User: The target is protein TusB from Escherichia coli O157:H7: MLHTLHRSPWLTDFAALLRLLSEGDELLLLQDGVTAAVDGNRYLESLRNAPIKVYALNEDLIARGLTGQISNDIIPIDYTDFVRLTVKHSGQMAW

The starting antibody Fv, with heavy (HC) and light (LC) chains each numbered sequentially, is: VH: EVTLKESGPALVKPTQTLTLTCTFSGFSNSKSGIRVGWIRQPPGKALEWLANIFGDDRKHYNPSLKNRLTISKDTSKNQVVLTMTNMDPVDTATYYCARIGNYYFDVWGQGTMVTVSS VL: DIQMTQSPSSLSASVGDRVTITCLASEDLFKGFAWYQQKPGKAPKLLIYASSYLQSGVPSRFSGSGSGTDYTLTISSLQPEDFATYYCQQNESYILTFGGGTKVEIK

The predicted pose of the binder on its target:
Amino acid sequence: MLHTLHRSPWLTDFAALLRLLSEGDELLLLQDGVTAAVDGNRYLESLRNAPIKVYALNEDLIARGLTGQISNDIIPIDYTDFVRLTVKHSGQMAW
Amino acid sequence: EVTLKESGPALVKPTQTLTLTCTFSGFSNSKSGIRVGWIRQPPGKALEWLANIFGDDRKHYNPSLKNRLTISKDTSKNQVVLTMTNMDPVDTATYYCARIGNYYFDVWGQGTMVTVSS
Amino acid sequence: DIQMTQSPSSLSASVGDRVTITCLASEDLFKGFAWYQQKPGKAPKLLIYASSYLQSGVPSRFSGSGSGTDYTLTISSLQPEDFATYYCQQNESYILTFGGGTKVEIK
Repeated sequence: MLHTLHRSPWLTDFAALLRLLSEGDELLLLQDGVTAAVDGNRYLESLRNAPIKVYALNEDLIARGLTGQISNDIIPIDYTDFVRLTVKHSGQMAW
Repeated sequence: EVTLKESGPALVKPTQTLTLTCTFSGFSNSKSGIRVGWIRQPPGKALEWLANIFGDDRKHYNPSLKNRLTISKDTSKNQVVLTMTNMDPVDTATYYCARIGNYYFDVWGQGTMVTVSS
Repeated sequence: DIQMTQSPSSLSASVGDRVTITCLASEDLFKGFAWYQQKPGKAPKLLIYASSYLQSGVPSRFSGSGSGTDYTLTISSLQPEDFATYYCQQNESYILTFGGGTKVEIK
């Protein structure tokens, strides 16, 4: 399952997101959701306790001026990578 | 700075159980939680992954060895422990622990040599 | 399991040479691919992560490329300190696998 976070994590039921993460799931941060990638935030710490990979769309980071503030634990990806990531998973869940 | 160090016996007899401890430091400066794996390397041979443990206590094992491996952690001691049962001379190797960054094994211990011999 | 086939198993090269090492995965990978360097008697060191990103402190003469099943590590101008064994690794699956290694020797 690919989870996508579209809103800032404090505007989303992040606890529900964490409960629904299963082995093999991945998280993509999009739009305002890329704010969860900012280094030192507590939402990132919760994700790091689980065996999942977290990506952020680089275009959304650039648009928000966040590229210099992103945790080293986040892999920035472009739109080509985004398409490939959506093909990799059989289903998606938006948050 | 993140560091890891392996400790355990240098010599184990066949059929005995190996217990290795990985003691780590500097993770308190990381807000990412505990993420540690074990890798071994027989002399002159390739790297072989053994097991991973994560901060939520999820664990993954090399399927070829999973009946012999147990990984656990003690967060109060900054330790991860690997147990491997029924040791055989073919298990002679250098054993490493390493931090699992999102970049995977980004920090490694120096390794500890384990010889399995009668 | 995803098998990683690394080639060549060894090579000899001179300082200043361009060196290329190849790794083939048995199934498509996304970003779960890394290259490691190991010098004799030392622990491995992460060089390249997410197929093409340089780890901090790694010289720019190292580069990673590839996608899907085919991956390449390139050293643009071999230096004496690059004499080592190189391993590819997939971490796309939670069952991790390494390539067999490529030993780079001085000619």

Reply: Every structure and outcome here is computed from a model of the interface, not measured.

User: What does LC Y53V do?

Reply: It is predicted to be neutral, so the starting design remains the reference. In CDR-L2, tyrosine hydrogen-bonds to the backbone of target P76, while valine makes no lasting contact. That bond appears dispensable.

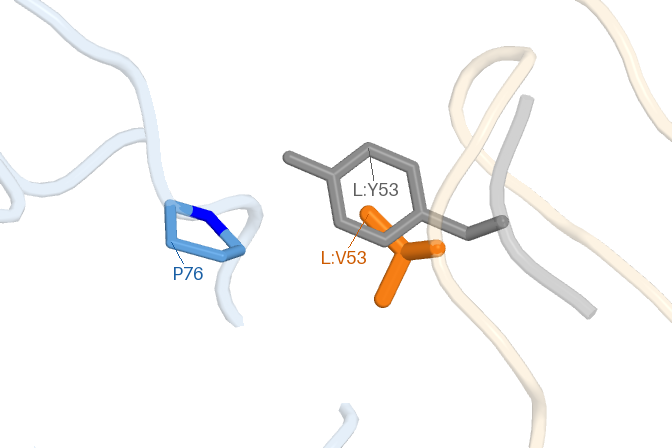
LC Y53V beside target P76, with the old side chain gray, the new one orange and target residues blue. Dashes in these pictures mark polar contacts in a single prediction; a bond that most other predictions lack is treated as absent in the text.

User: What about HC H60K with LC F30W and E92D?

Reply: The modelled interaction gets far weaker, and the edits are dropped. In CDR-L1, tryptophan keeps phenylalanine's contacts with target Y55, D81, R84 and L85 and adds I77. HC K60 forms a salt bridge with target E23, but the shorter LC D92 loses the one to target K88. The pose shifts, costing CDR-H2 contacts with target N49 and P51. No single edit can be blamed.

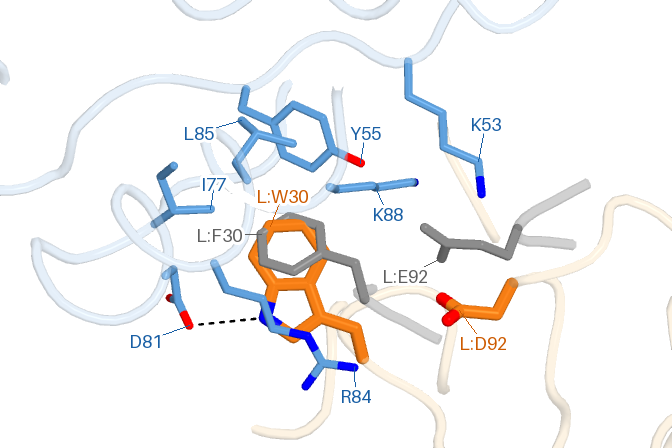
LC F30W and E92D with target K53, Y55, I77, D81, R84, L85 and K88.

User: And LC Y53L?

Reply: This design is predicted to bind more tightly and becomes the reference. Leucine gives up the hydrogen bond and only grazes target I75 and P76. In CDR-H3, HC N102 gains contact with target K53, and HC Y103 with target P51. Since valine brings no benefit, leucine's longer nonpolar side chain may help seat the antibody, though its own contacts explain little.

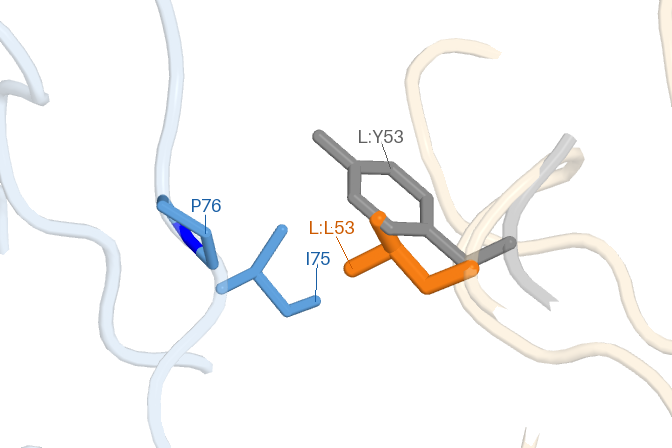
LC Y53L beside target I75 and P76.

User: How do HC R58T and LC K31L fare?

Reply: Predicted binding is about the same, so the reference stands. Threonine still rests on target P51 but lacks arginine's hydrogen bond to the target L21 backbone. Leucine forfeits lysine's salt bridge with target D81. New contacts, including a salt bridge from HC R99 to target D73, may compensate.

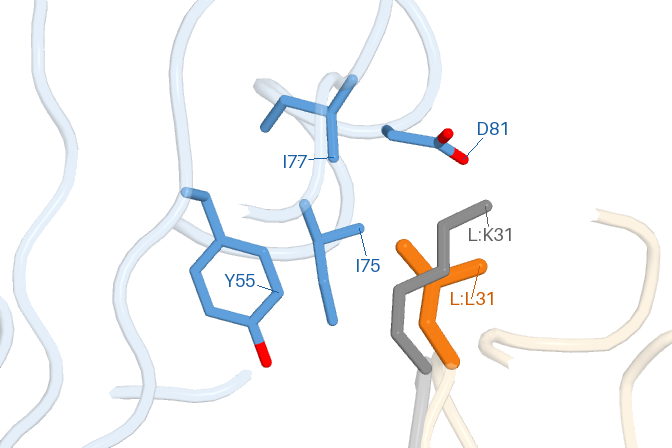
LC K31L with target Y55, I75, I77 and D81.

User: What happens with HC N29M and G55S?

Reply: The pair is predicted to be deleterious and is set aside. Neither residue at HC position 29 holds a contact. In CDR-H2, serine adds a hydrogen bond to the target N49 backbone, but neighbouring HC D56 loses its hold on that residue. The loop may need glycine's flexibility, although this edit is not isolated.

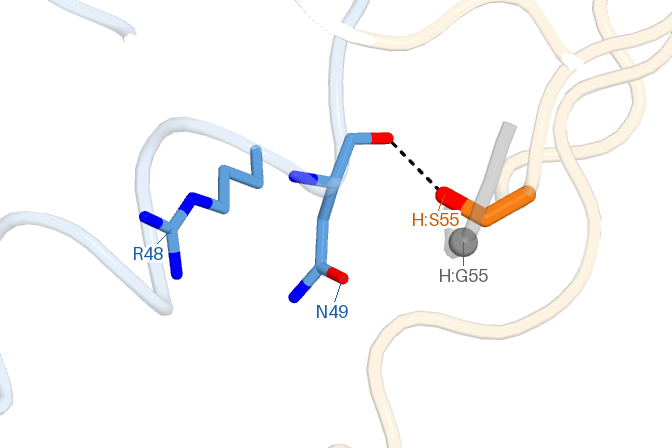
HC G55S near target R48 and N49.

User: What about HC G33S with LC N91G?

Reply: The modelled interaction gets stronger, and both edits enter the reference. In CDR-H1, glycine only brushes target R48 and N49, whereas serine sits against both and hydrogen-bonds to target E45 through its backbone and hydroxyl. LC G91 loses a side-chain bond to target K53 but keeps the backbone one. Serine's contacts are a plausible cause, but either edit could contribute.

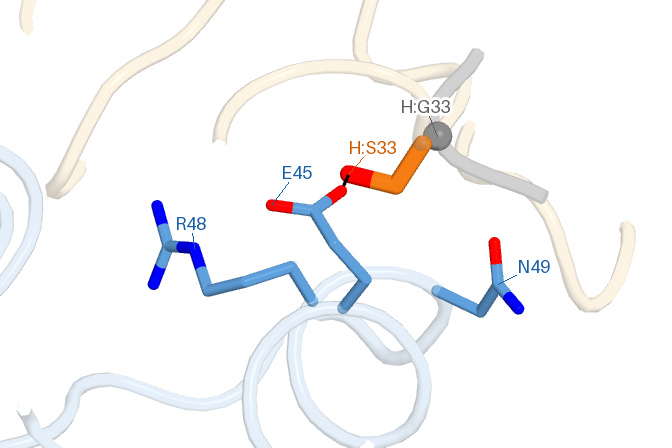
HC G33S with target E45, R48 and N49.

User: And HC N29E, R58T and H60Q?

Reply: These are predicted to be slightly beneficial, and all are carried forward. In CDR-H2, glutamine trades histidine's contact with target P51 for a hydrogen bond to target E23, whose carboxylate suits an amide donor. Threonine stays against target P51 without arginine's bond to target L21, while HC E29 scarcely reaches target E45.

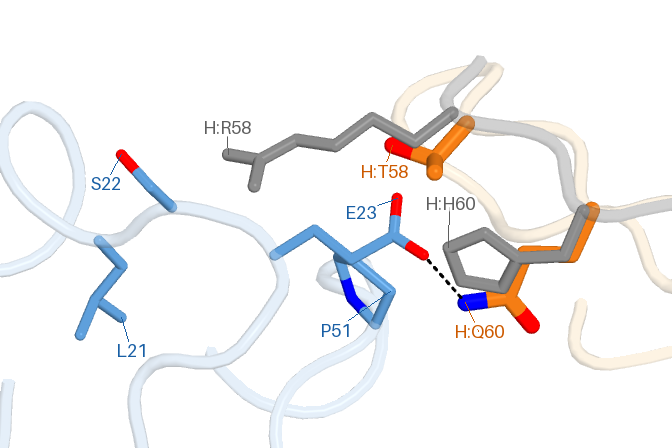
HC R58T and H60Q with target L21, S22, E23 and P51.

User: What does LC E92Q do?

Reply: By the model, this design is less likely to bind, so glutamate stays. Glutamine keeps the CDR-L3 backbone bond to target K53 but loses the salt bridge with target K88. The side chains are similar in size, which points to charge, although HC S33 also loses contacts with target E45 and R48.

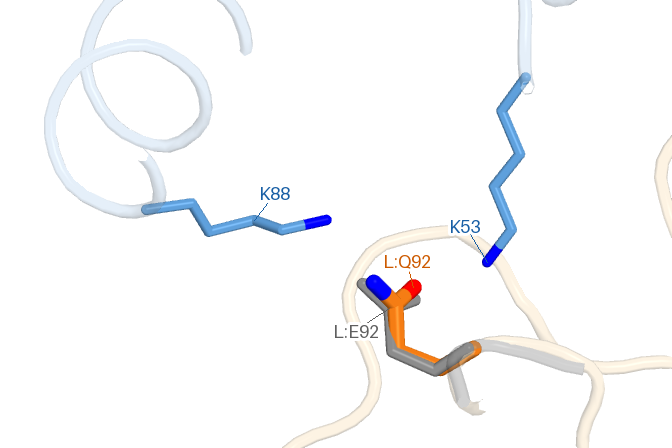
LC E92Q beside target K53 and K88.

User: How about HC K31H and G55H with LC Y49R?

Reply: The set is predicted to be neutral and is not kept. HC H31 replaces a positive charge near target R48 with a hydrogen bond to it, and framework residue LC R49 bonds to target N72, which tyrosine hardly reaches. However, HC H55 loses glycine's backbone bond to target N49, and HC S33 loses bonds to target E45. Gains and losses may cancel.

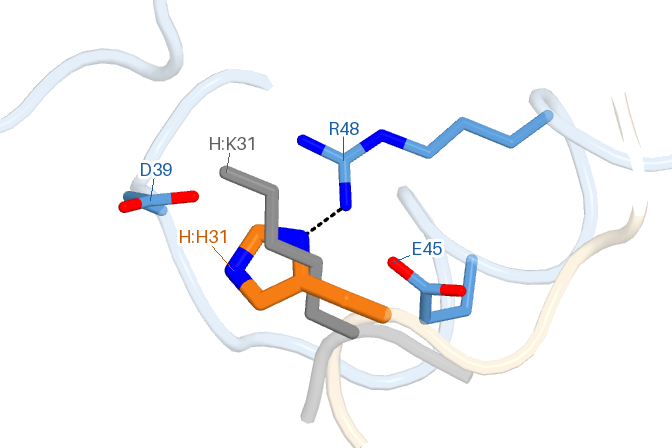
HC K31H with target D39, E45 and R48.

User: And LC F30E?

Reply: It is predicted to bind far more weakly, leaving the reference unchanged. Phenylalanine lies against target Y55, D81, R84 and L85, and with glutamate the antibody cannot be placed reliably. Removing the ring and putting a negative charge near target D81 probably undoes an anchor.

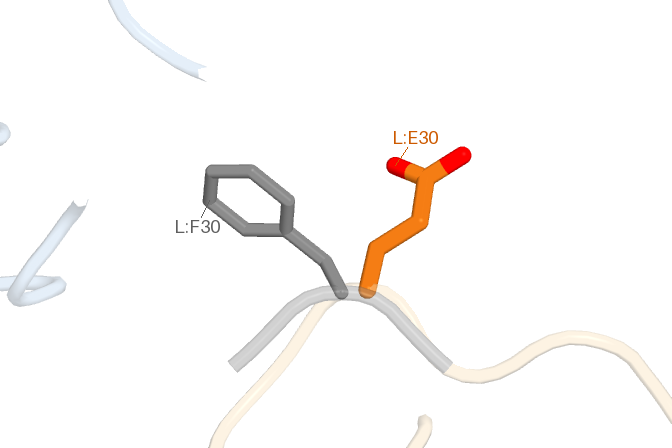
LC F30E, with the old binder laid onto the new pose and no target residue close enough to draw.

User: What comes of HC Q60H and Y103V?

Reply: The modelled interaction hardly changes, and the reference holds. Histidine preserves the hydrogen bond to target E23 and touches target P51. Valine stays against target K53 but loses tyrosine's packing and backbone bond at target P51. New salt bridges from HC K31 to target D39 and D73 may offset that.

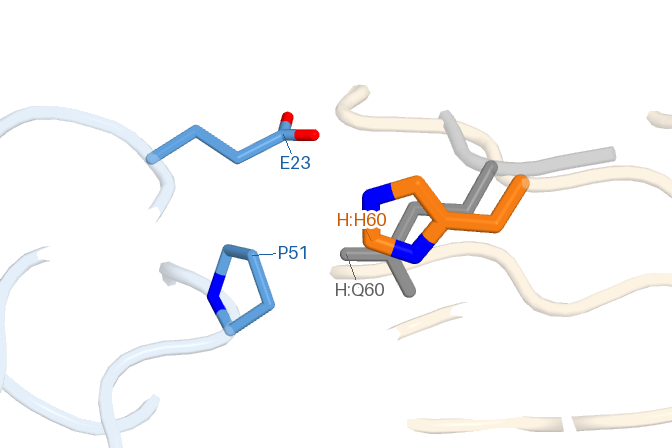
HC Q60H beside target E23 and P51.

User: What about HC D56N and N102Q with LC Y94L?

Reply: Predicted binding weakens, so none is adopted. HC N56 and Q102 preserve the old contacts, with glutamine adding packing on target V54 and D73. Leucine touches target E23 where tyrosine covers target G24 and K53. Elsewhere, HC R99 loses its salt bridge to target D73. The responsible edit is unclear.

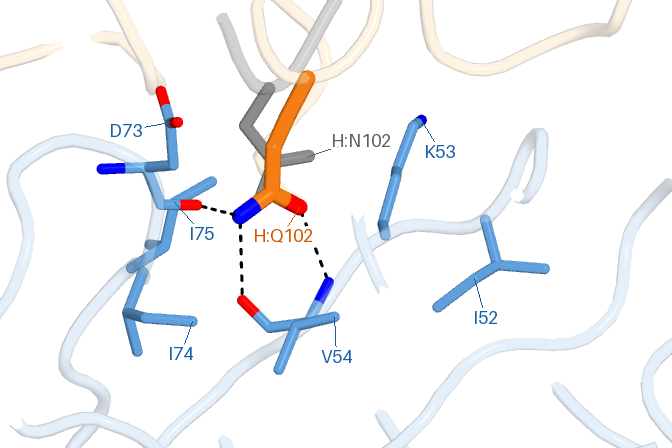
HC N102Q with target I52, K53, V54, D73, I74 and I75.

User: How do HC F54I and N102E with LC F30R fare?

Reply: By the model, this design is far less likely to bind, and it is discarded. No reliable pose emerges, so its contacts are unknown. The edits remove the HC ring on target A50 and P51, the HC amide bonding to the target V54 and D73 backbones, and the LC ring on target Y55. The result resembles LC F30E, but any of them could contribute.

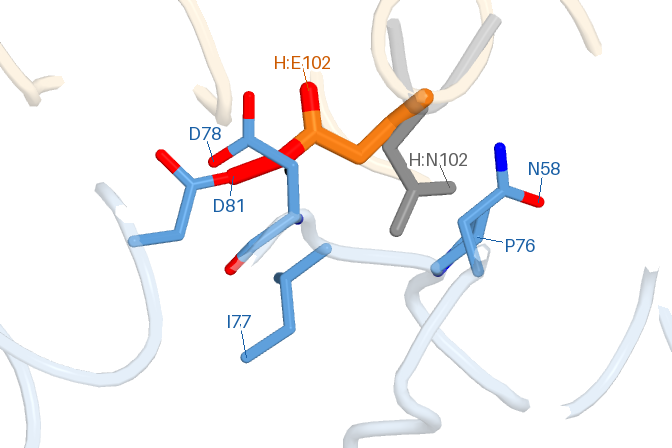
HC N102E, with the old binder laid onto the new pose, near target N58, P76, I77, D78 and D81.

User: And HC Y103V alone?

Reply: It is predicted to be slightly deleterious, so tyrosine stays. Valine touches target K53 and I75 but again loses the packing and hydrogen bond at target P51. Tyrosine's reach and hydroxyl seem to help modestly.

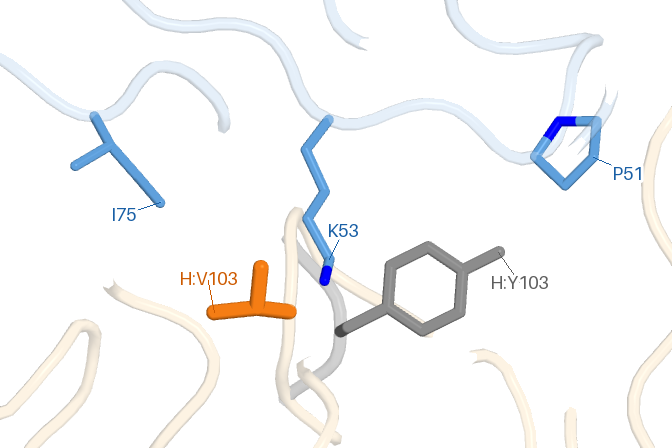
HC Y103V with target P51, K53 and I75.

User: What do HC K31F and D56N do?

Reply: The modelled interaction gets weaker, and neither is retained. Phenylalanine removes the like charge near target R48, but also lysine's packing there, and finds no stable partner. Asparagine adds a bond to the target N49 backbone. HC S33 and R35 also lose contacts with target R48, suggesting a loosened CDR-H1.

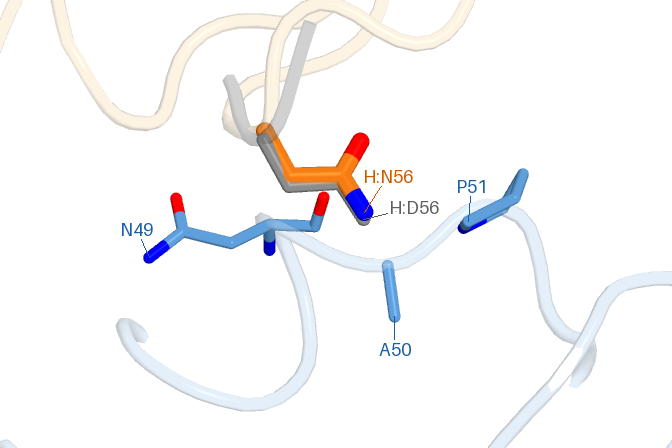
HC D56N beside target N49, A50 and P51.

User: What about HC S33Q and T58F with LC Y94D?

Reply: This design is predicted to bind more weakly, so the reference is unchanged. Glutamine loses serine's bond to the target E45 side chain, while phenylalanine extends the packing on target P51 to A50. Aspartate gives up tyrosine's contacts and sits near the likewise negative target E23. Repulsion and a poorer CDR-H1 fit are both plausible causes.

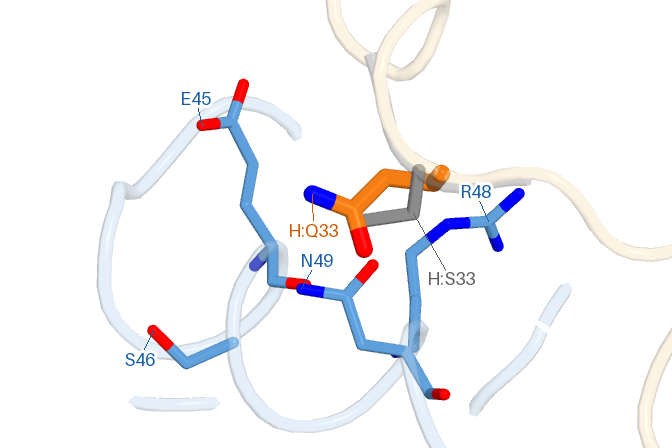
HC S33Q with target E45, S46, R48 and N49.

User: Which design is best overall?

Reply: The one carrying HC N29E, G33S, R58T and H60Q with LC Y53L and N91G. It is predicted to bind far more tightly than the start, with a confidently modelled interface.

Its sequence is: VH: EVTLKESGPALVKPTQTLTLTCTFSGFSESKSSIRVGWIRQPPGKALEWLANIFGDDTKQYNPSLKNRLTISKDTSKNQVVLTMTNMDPVDTATYYCARIGNYYFDVWGQGTMVTVSS VL: DIQMTQSPSSLSASVGDRVTITCLASEDLFKGFAWYQQKPGKAPKLLIYASSLLQSGVPSRFSGSGSGTDYTLTISSLQPEDFATYYCQQGESYILTFGGGTKVEIK

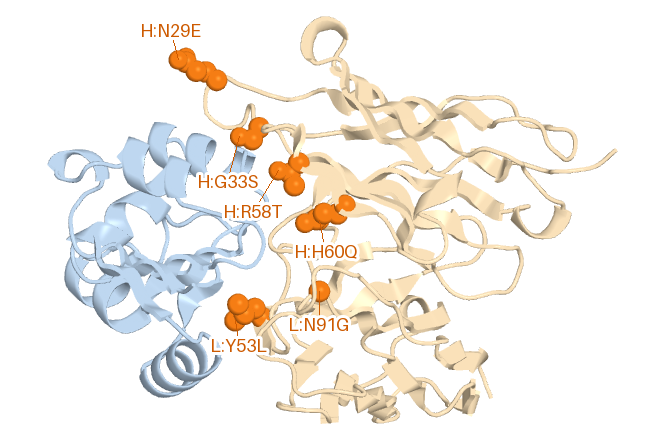
The final complex, with the target pale blue, the binder pale orange and side chains that differ from the start as orange spheres.

User: What does TusB want from a binder?

Reply: From single edits, the predictions favor phenylalanine at LC 30 against target Y55, D81, R84 and L85, glutamate at LC 92 reaching target K88, and leucine at LC 53 beside target P76. More mildly, they favor tyrosine at HC 103 on target P51 and K53.

Combined edits give less certain support to a small hydrogen-bonding serine at HC 33 facing target E45, together with glycine at LC 91, and to a neutral donor at HC 60 for target E23. The best model also holds the target backbone, at N49 through HC G55 and D56, and at V54 and D73 through HC N102.

The predictions argue against charge at LC 30, against neutralizing LC 92 and, tentatively, against an acid near target E23. They also suggest caution with larger side chains, whose added contacts can come with losses elsewhere.